Mutating a minibinder against a bacterial thioredoxin family protein

The target was a bacterial protein of the thioredoxin family, possibly a single domain of it.

Target sequence: MEKYFQIHVFGKAGCEKCALLNKRLDQILTEEEWAAFEKVYHDVETVEGLVAFSRTECMNPSSIPGFIINRKNLISGEFHPLPRLLPVAAAAAEEKSLLYSWHGVQTDYSEAGRGIIPPALIRKILEKALQSKPE

Starting binder, 88 residues: QKMSKEEKFLKIWKSFLKVMHSDDKDKKDILKELVSIFKDLKDLMDDDDDDDDEINEVIEIQYNYIKYQILEYADDDDEDVIDLIKNQ

The two are predicted to dock like this:
């Protein structure tokens, strides 16, 4: 299957919530519905990961782990962040995203978010990205 | 020998992450640590001994982010901190 989307995950070693997100993503991505997606993991406690994280310019360092979705440009072959497709952190916390510019999610450590990114939210984010796939 | 600019940046960044993921520090302690990190990033950003444009761009991004975090955290009792940060 040709990969059309990349899930850029930002976490760090020794972080249980980061390991949980990775496990949930790996499990979800075994499903054929998401065959166009591949995961790219960045450890923000490495120079390479810190550079990648900083270049997002819209991820909150206090809300790790998180991820953004990149989509392949069919002309250049390069992957670029999708613009935000879900509301920024809604009052109802329904979307549970703290991102401002790009499509994705960060961990919500408030009482409402409980410091987790549930699988249902992950699937919703992937589904919205898939709806953006050009013809 | 001497740490590279990238290694210094990463060290400062790890300190920042530790502060921001601390569960039990009070606001004044967090603010003091953020100011210390801000000053360390400023010194690193002003260091002229490295011409790597890529790392300098990302240091500036995080410098500005931490600057605004301090300004959001500070209240009326922190006027000396606010004055310090605004002059940067």
């Amino acid at each position: 299957m040709e990969k059309y989307f990349q899930i850029h995950v930002f976490g760090k070693a020794g972080c249980e919530k980061c390991a949980l997100l990775n496990k949930r993503l790996d499990q979800i991505l075994t499903e054929e519905e998401w065959a166009a997606f591949e995961k790219v993991y960045h450890d923000v406690e490495t120079v390479e990961g810190l550079v990648a994280f900083s270049r997002t310019e819209c991820m909150n360092p206090s809300s790790i782990p998180g991820f953004i979705i990149n989509r392949k440009n069919l002309i250049s072959g390069e992957f670029h962040p999708l613009p935000r497709l879900l509301p920024v952190a809604a009052a109802a916390a329904e979307e549970k995203s703290l991102l401002y510019s790009w499509h994705g999610v960060q961990t919500d450590y408030s009482e409402a978010g409980r410091g987790i990114i549930p699988p249902a939210l992950i699937r919703k984010i992937l589904e919205k990205a898939l709806q953006s796939k050009p013809e | 020998q001497k740490m590279s600019k990238e290694e210094k940046f990463l060290k400062i960044w790890k300190s920042f992450l530790k502060v921001m993921h601390s569960d039990d520090k009070d606001k004044k302690d967090i603010l003091k640590e953020l100011v210390s990190i801000f000053k360390d990033l400023k010194d690193l950003m002003d260091d002229d001994d490295d011409d790597d444009d890529e790392i300098n761009e990302v240091i500036e991004i995080q410098y500005n982010y931490i600057k605004y975090q301090i300004l959001e955290y500070a209240d009326d009792d922190d006027e000396d901190v606010i004055d310090l940060i605004k002059n940067q």

The site centered on a helical stretch of the target bearing Val47, Leu50, Val51, Phe53, Ser54 and Arg55. Loops flanked it, with Val44 and Glu45 on one side and Glu57 through Ile64 on the other, and the binder met this surface with its first and third helices. All structures and binding effects described here were computed, not measured. Each variant carried one mutation in the binder and was compared with the parent sequence, the best design up to that point.

1. Lys14 to Asp was predicted to be severely damaging. In helix 1, the lysine had rested against target Glu45, and with aspartate no reliable complex emerged. Replacing a positive charge with a negative one beside a glutamate probably introduced repulsion.

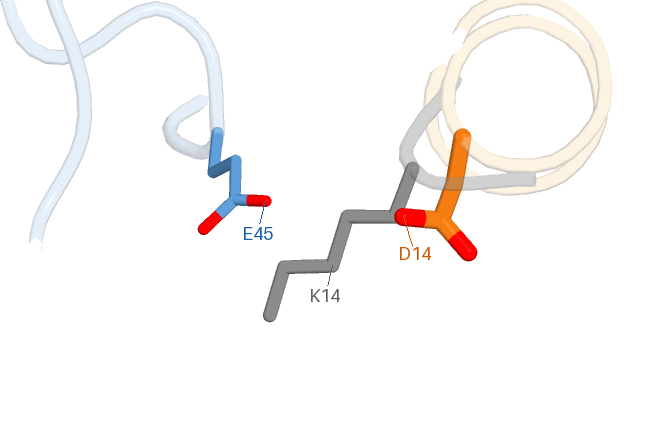
Lys14 to Asp beside target Glu45, with the old side chain in gray, the new one in orange and target residues in blue. Dashes in these pictures mark polar contacts in a single prediction; some don't hold up in repeat predictions, and the text doesn't count them.

2. His21 to Phe was predicted to bind better and became the parent sequence. This helix 1 histidine had hydrogen-bonded to the backbone of target Pro61 and touched Ile64. Phenylalanine gave up the bond, kept Ile64 and reached target Tyr109, suggesting that nonpolar packing was worth more here than the polar contact.

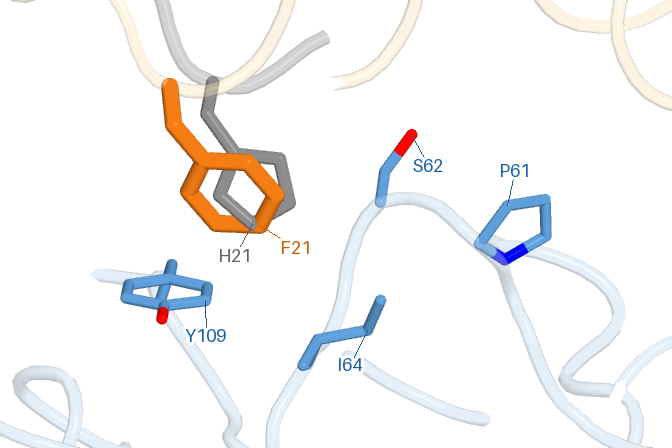
His21 to Phe, with target Pro61, Ser62, Ile64 and Tyr109.

3. Leu17 to Glu was strongly disfavored by the calculation. The leucine, also in helix 1, had lain against target Glu45, and the variant could not be docked with confidence. As at position 14, an acid placed near that glutamate was the likely problem, compounded by the loss of a hydrophobic side chain.

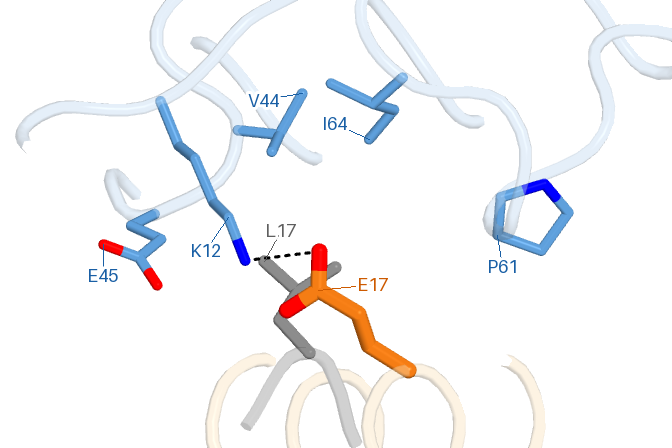
Leu17 to Glu, with target Val44, Glu45, Pro61 and Ile64.

4. Trp13 to Phe was predicted to be advantageous and was carried forward. From helix 1, tryptophan had packed against target Leu50, Phe53 and Pro61 while hydrogen-bonding to the backbone of Val44. Phenylalanine kept that packing and met Val44 without the bond. The smaller ring may have fitted this hydrophobic patch more comfortably.

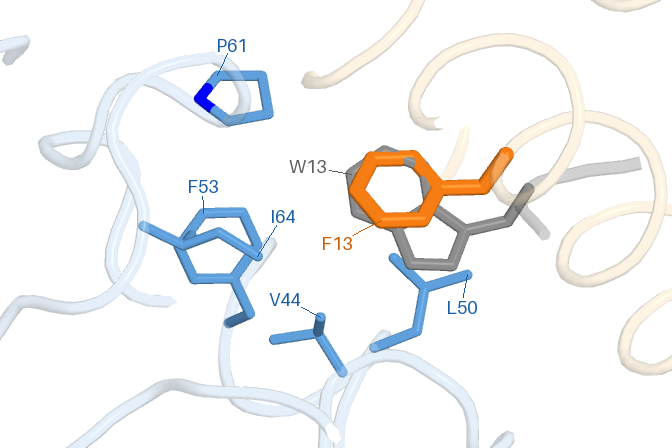
Trp13 to Phe among target Val44, Leu50, Phe53 and Pro61.

5. Asp78 to Tyr was predicted to be tolerated, with no clear gain, and was not kept. Neither side chain at this loop position made lasting contact with the target. Elsewhere, binder Leu17 reached target Ile64 and binder Gln69 hydrogen-bonded to target Asn60 and Ser62, without apparent benefit.

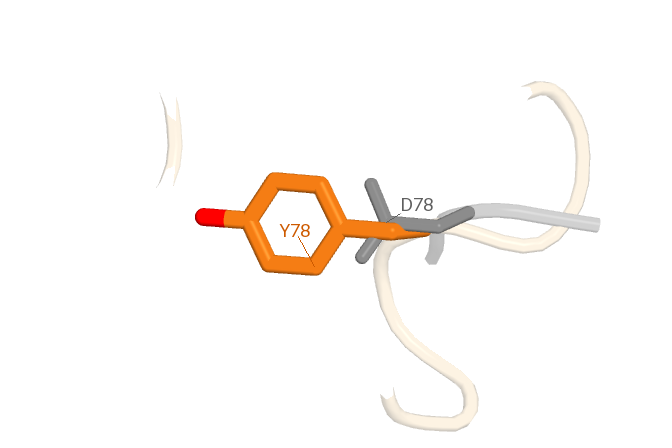
Asp78 to Tyr, with the old binder laid onto the new pose and no target residue near enough to draw.

6. Phe9 to Asn was predicted to bind much worse. Both residues reached target Leu50 from helix 1, but a small polar amide presumably covered a leucine far less well than an aromatic ring did. Binder Leu17 and Val58 also lost their respective contacts with target Glu45 and Arg55.

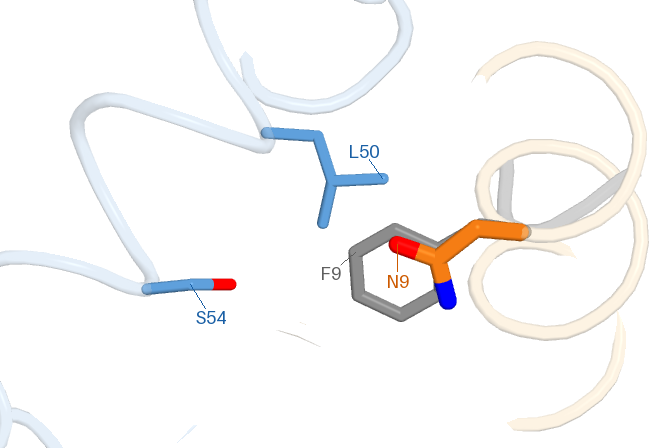
Phe9 to Asn, with target Leu50 and Ser54.

7. Phe13 to Leu was predicted to be highly damaging. The ring had sat among target Val44, Leu50, Phe53 and Pro61, whereas leucine yielded no dependable binding mode. Since tryptophan had also supported a complex, the patch seemed to need a broad aromatic face, and hydrophobicity alone was not enough.

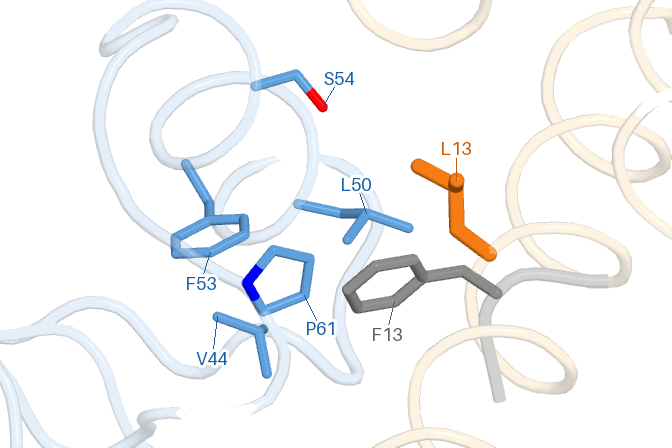
Phe13 to Leu among target Val44, Leu50, Phe53 and Pro61.

8. Asp75 to Gly was favored by the calculation and joined the parent sequence. This loop position had no stable target contact before or after. Elsewhere, binder Phe16, Leu17 and Ile66 gained target Ser62, Ile64 and Pro61 respectively, while Leu17 left target Glu45 and Phe21 left Ser62. A more flexible loop may have let the helices settle differently, though the contacts did not establish a cause.

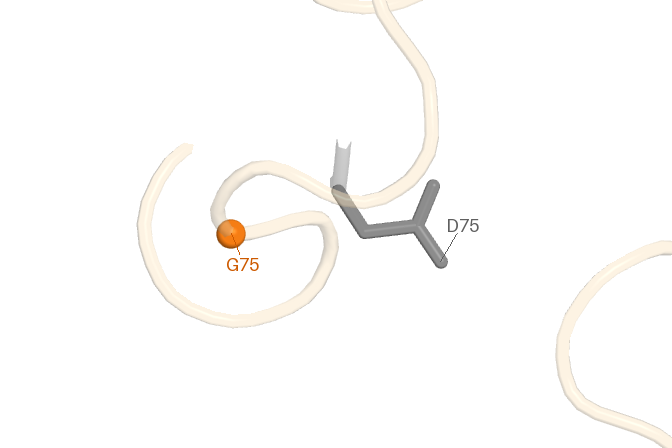
Asp75 to Gly, with the old binder laid onto the new pose and no target residue within drawing range.

9. Leu17 to Phe was predicted to bind worse. Leucine had touched target Ile64, and the ring extended to Val44 and Glu45 as well. However, binder Phe13 lost target Val44 and Phe53, and binder Ile66 lost Pro61. The added bulk apparently crowded a more valuable neighbor.

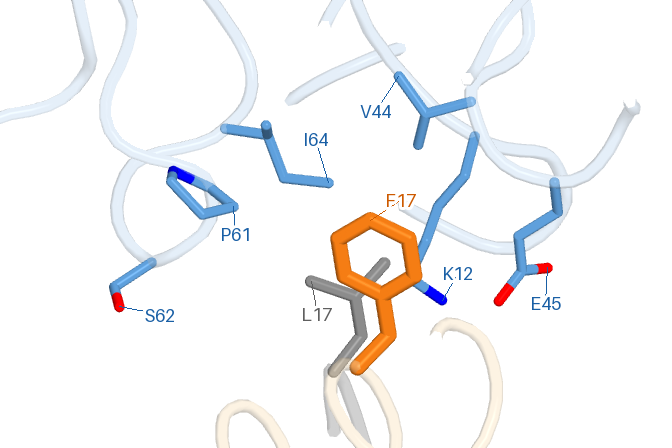
Leu17 to Phe, with target Val44, Glu45, Pro61 and Ile64.

10. Phe9 to Ala was heavily disfavored by the calculation. Alanine only grazed target Leu50, which the ring had covered. Binder Val58 picked up a contact with that leucine, but binder Phe16 and Ile66 lost target Ser62 and Pro61. A methyl group was probably too small to hold this end of the interface.

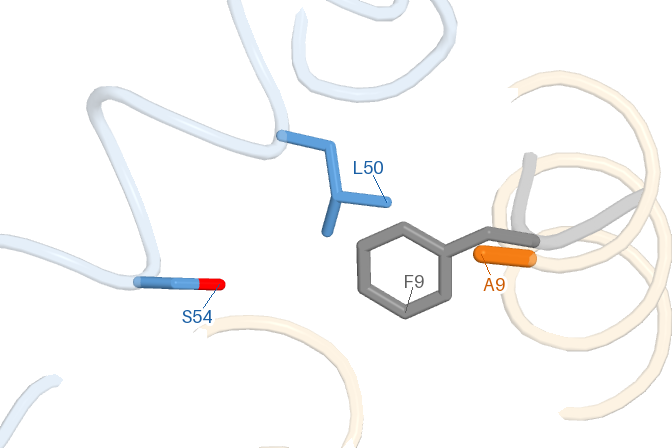
Phe9 to Ala, with target Leu50 and Ser54.

11. Asp53 to Pro was predicted to be tolerated but no better, so the parent sequence stood. Neither residue engaged the target consistently from this position in helix 3. Proline often disrupts helices, but may have been accommodated because it lay near the start of this one.

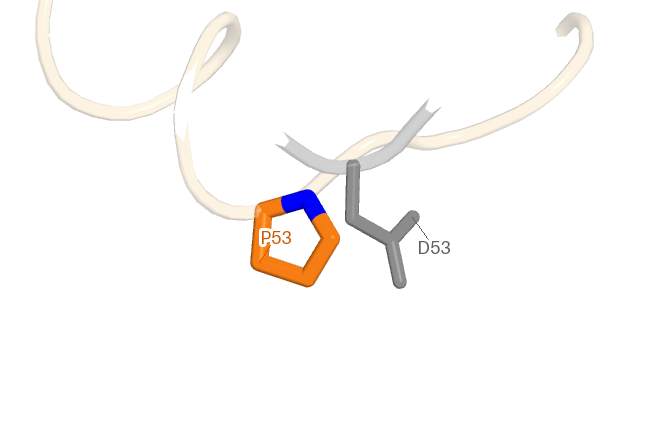
Asp53 to Pro, with no target residue close enough to show.

12. Gln62 to Leu was predicted to bind far worse. From helix 3, glutamine had hydrogen-bonded to target Ser54; leucine could not, and merely brushed Pro61. Binder Tyr65 also shifted from target Glu57 and Cys58 to Asn60. The lost bond to the serine was a plausible cause.

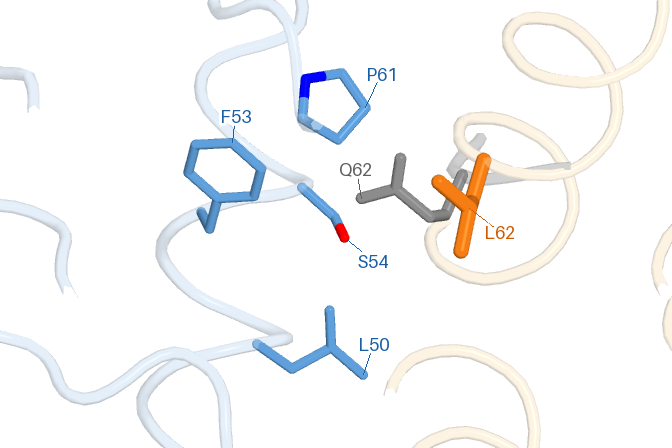
Gln62 to Leu, with target Leu50, Phe53, Ser54 and Pro61.

13. Tyr65 to Asn was predicted to bind about equally well and was not adopted. This helix 3 tyrosine had packed against target Glu57, Cys58 and Pro61 and hydrogen-bonded to the Cys58 backbone. Asparagine retained only Pro61, so the other interactions seemed to contribute less than their appearance suggested.

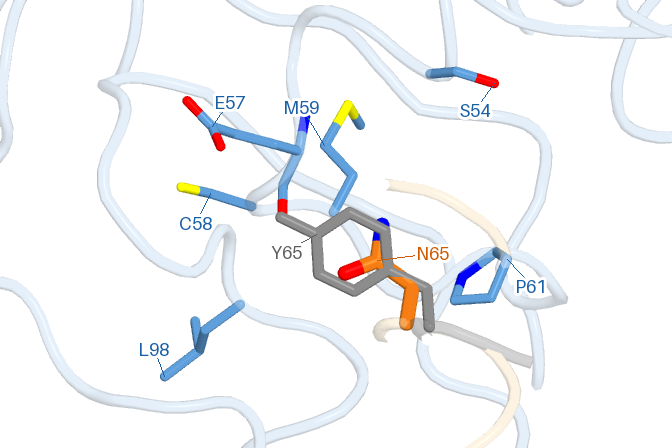
Tyr65 to Asn, with target Glu57, Cys58, Met59 and Pro61.

14. Glu54 to Trp was predicted to be neutral and was set aside. In the starting design this helix 3 glutamate had formed a salt bridge with target Arg55, but in the parent sequence it scarcely reached it. Tryptophan leaned on target Val51 instead, perhaps too near the exposed rim to matter.

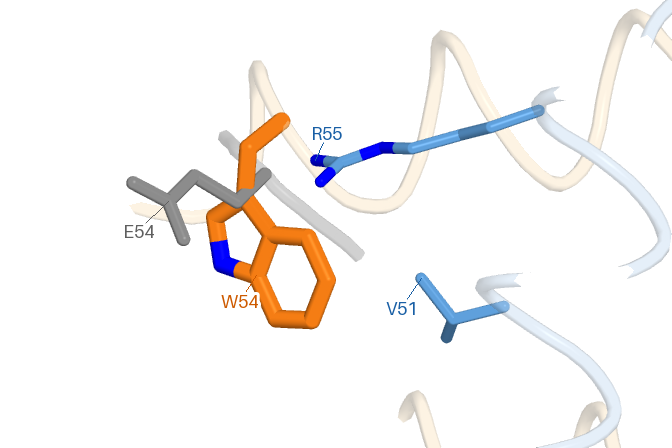
Glu54 to Trp, with target Val51 and Arg55.

15. Met20 to Leu was disfavored by the calculation. Both side chains met target Ser62 from helix 1, so the contacts did not explain the difference. The longer, unbranched methionine may have followed the loop's surface more closely.

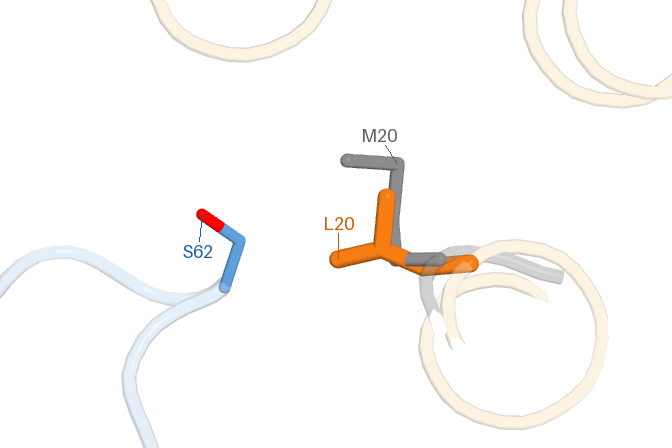
Met20 to Leu beside target Ser62.

16. Val58 to Arg was predicted to be very damaging. The valine in helix 3 had nestled against target Val51 and Arg55, and the variant found no convincing position on the target. Arginine likely brought too much bulk to a close fit, along with a positive charge beside Arg55.

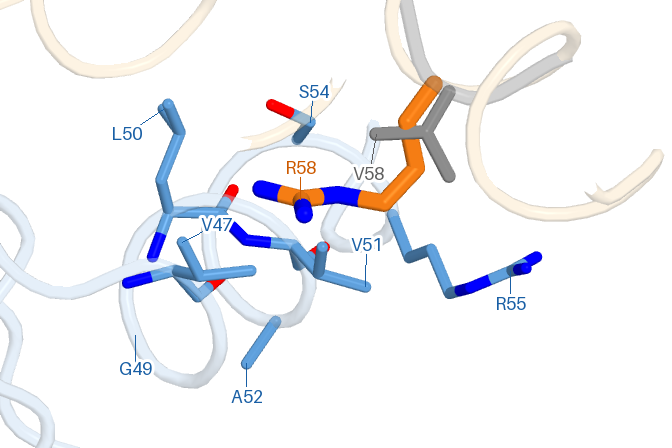
Val58 to Arg, with the variant laid onto the earlier design's pose and target Leu50, Val51, Ser54 and Arg55 shown.

17. Phe16 to Leu was predicted to bind worse. The helix 1 ring had spanned target Pro61 and Ser62, while leucine kept only the proline. Binder Leu17 also moved from target Ile64 to Glu45 and Pro61. Aromatic rings stack well on proline, and the smaller side chain probably covered this loop less effectively.

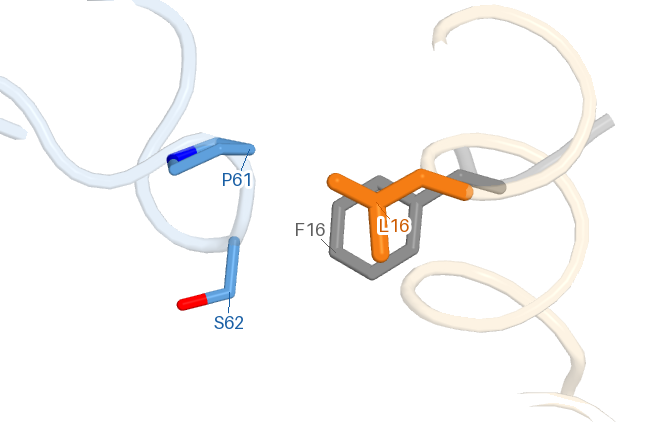
Phe16 to Leu, with target Pro61 and Ser62.

18. Phe9 to Val was predicted to be damaging, though less so than asparagine or alanine had been. Valine still contacted target Leu50, but binder Leu10, Val58 and Ile66 lost target Val47, Arg55 and Pro61 respectively. Together, the substitutions at position 9 suggested that both size and nonpolar character mattered.

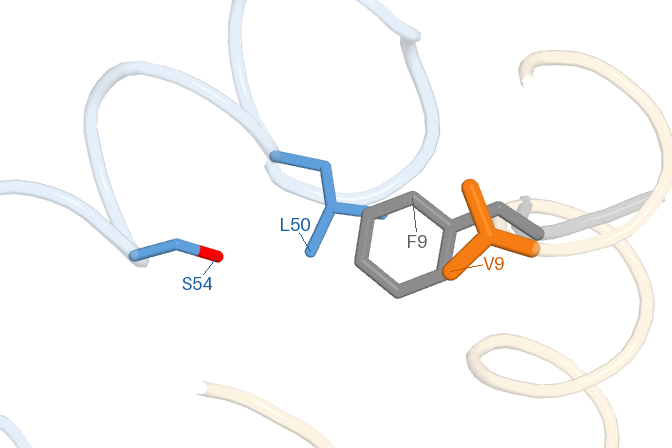
Phe9 to Val, with target Leu50 and Ser54.

19. Gln62 to Arg was sharply disfavored by the calculation. Glutamine had supplied a hydrogen bond to target Ser54, and with arginine no trustworthy complex was obtained. Taken with the leucine variant, this suggested a need for a neutral polar group of the right reach.

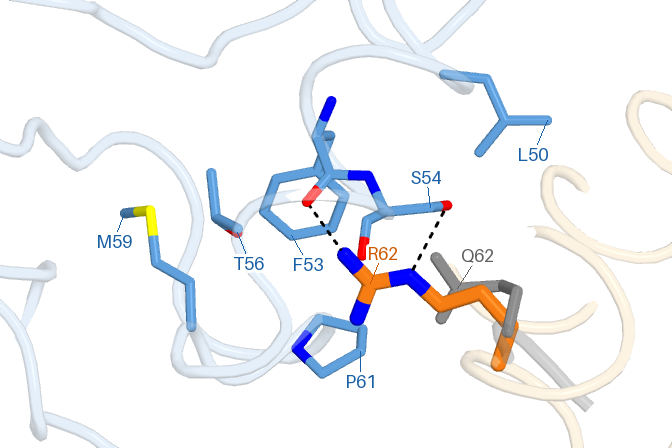
Gln62 to Arg, with target Phe53, Ser54, Met59 and Pro61.

The best design combined Trp13 to Phe, His21 to Phe and Asp75 to Gly. It was predicted to bind far better than the starting binder, with a confidently modelled interface.

Final binder: QKMSKEEKFLKIFKSFLKVMFSDDKDKKDILKELVSIFKDLKDLMDDDDDDDDEINEVIEIQYNYIKYQILEYAGDDDEDVIDLIKNQ

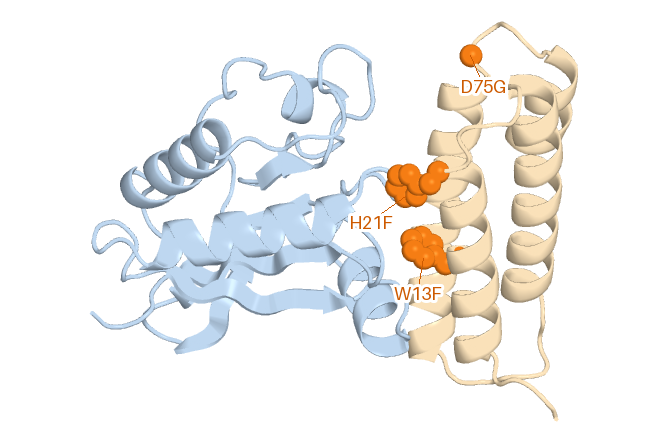
The whole final complex, with the target in pale blue, the binder in pale orange and side chains that differ from the start as orange spheres.

Against this target, the predictions favored an aromatic face on the binder's first helix: Phe9 over target Leu50, Phe13 among target Val44, Leu50, Phe53 and Pro61, Phe16 on target Pro61 and Ser62, and Phe21 against target Ile64 and Tyr109. Alongside these, they preferred leucine at binder position 17, methionine at 20 and lysine at 14, next to target Glu45. On the third helix, they favored a compact Val58 against target Val51 and Arg55, and the amide of Gln62 bonded to target Ser54. Glycine helped at binder loop position 75, probably indirectly, while positions 53, 54, 65 and 78 accepted the substitutions tried.

The calculations argued against acids near target Glu45, arginine at binder positions 58 or 62, and leucine in place of Gln62. They also discouraged smaller, nonaromatic replacements for binder Phe9, Phe13 and Phe16, and added bulk at position 17, where new contacts appeared to come at the expense of Phe13.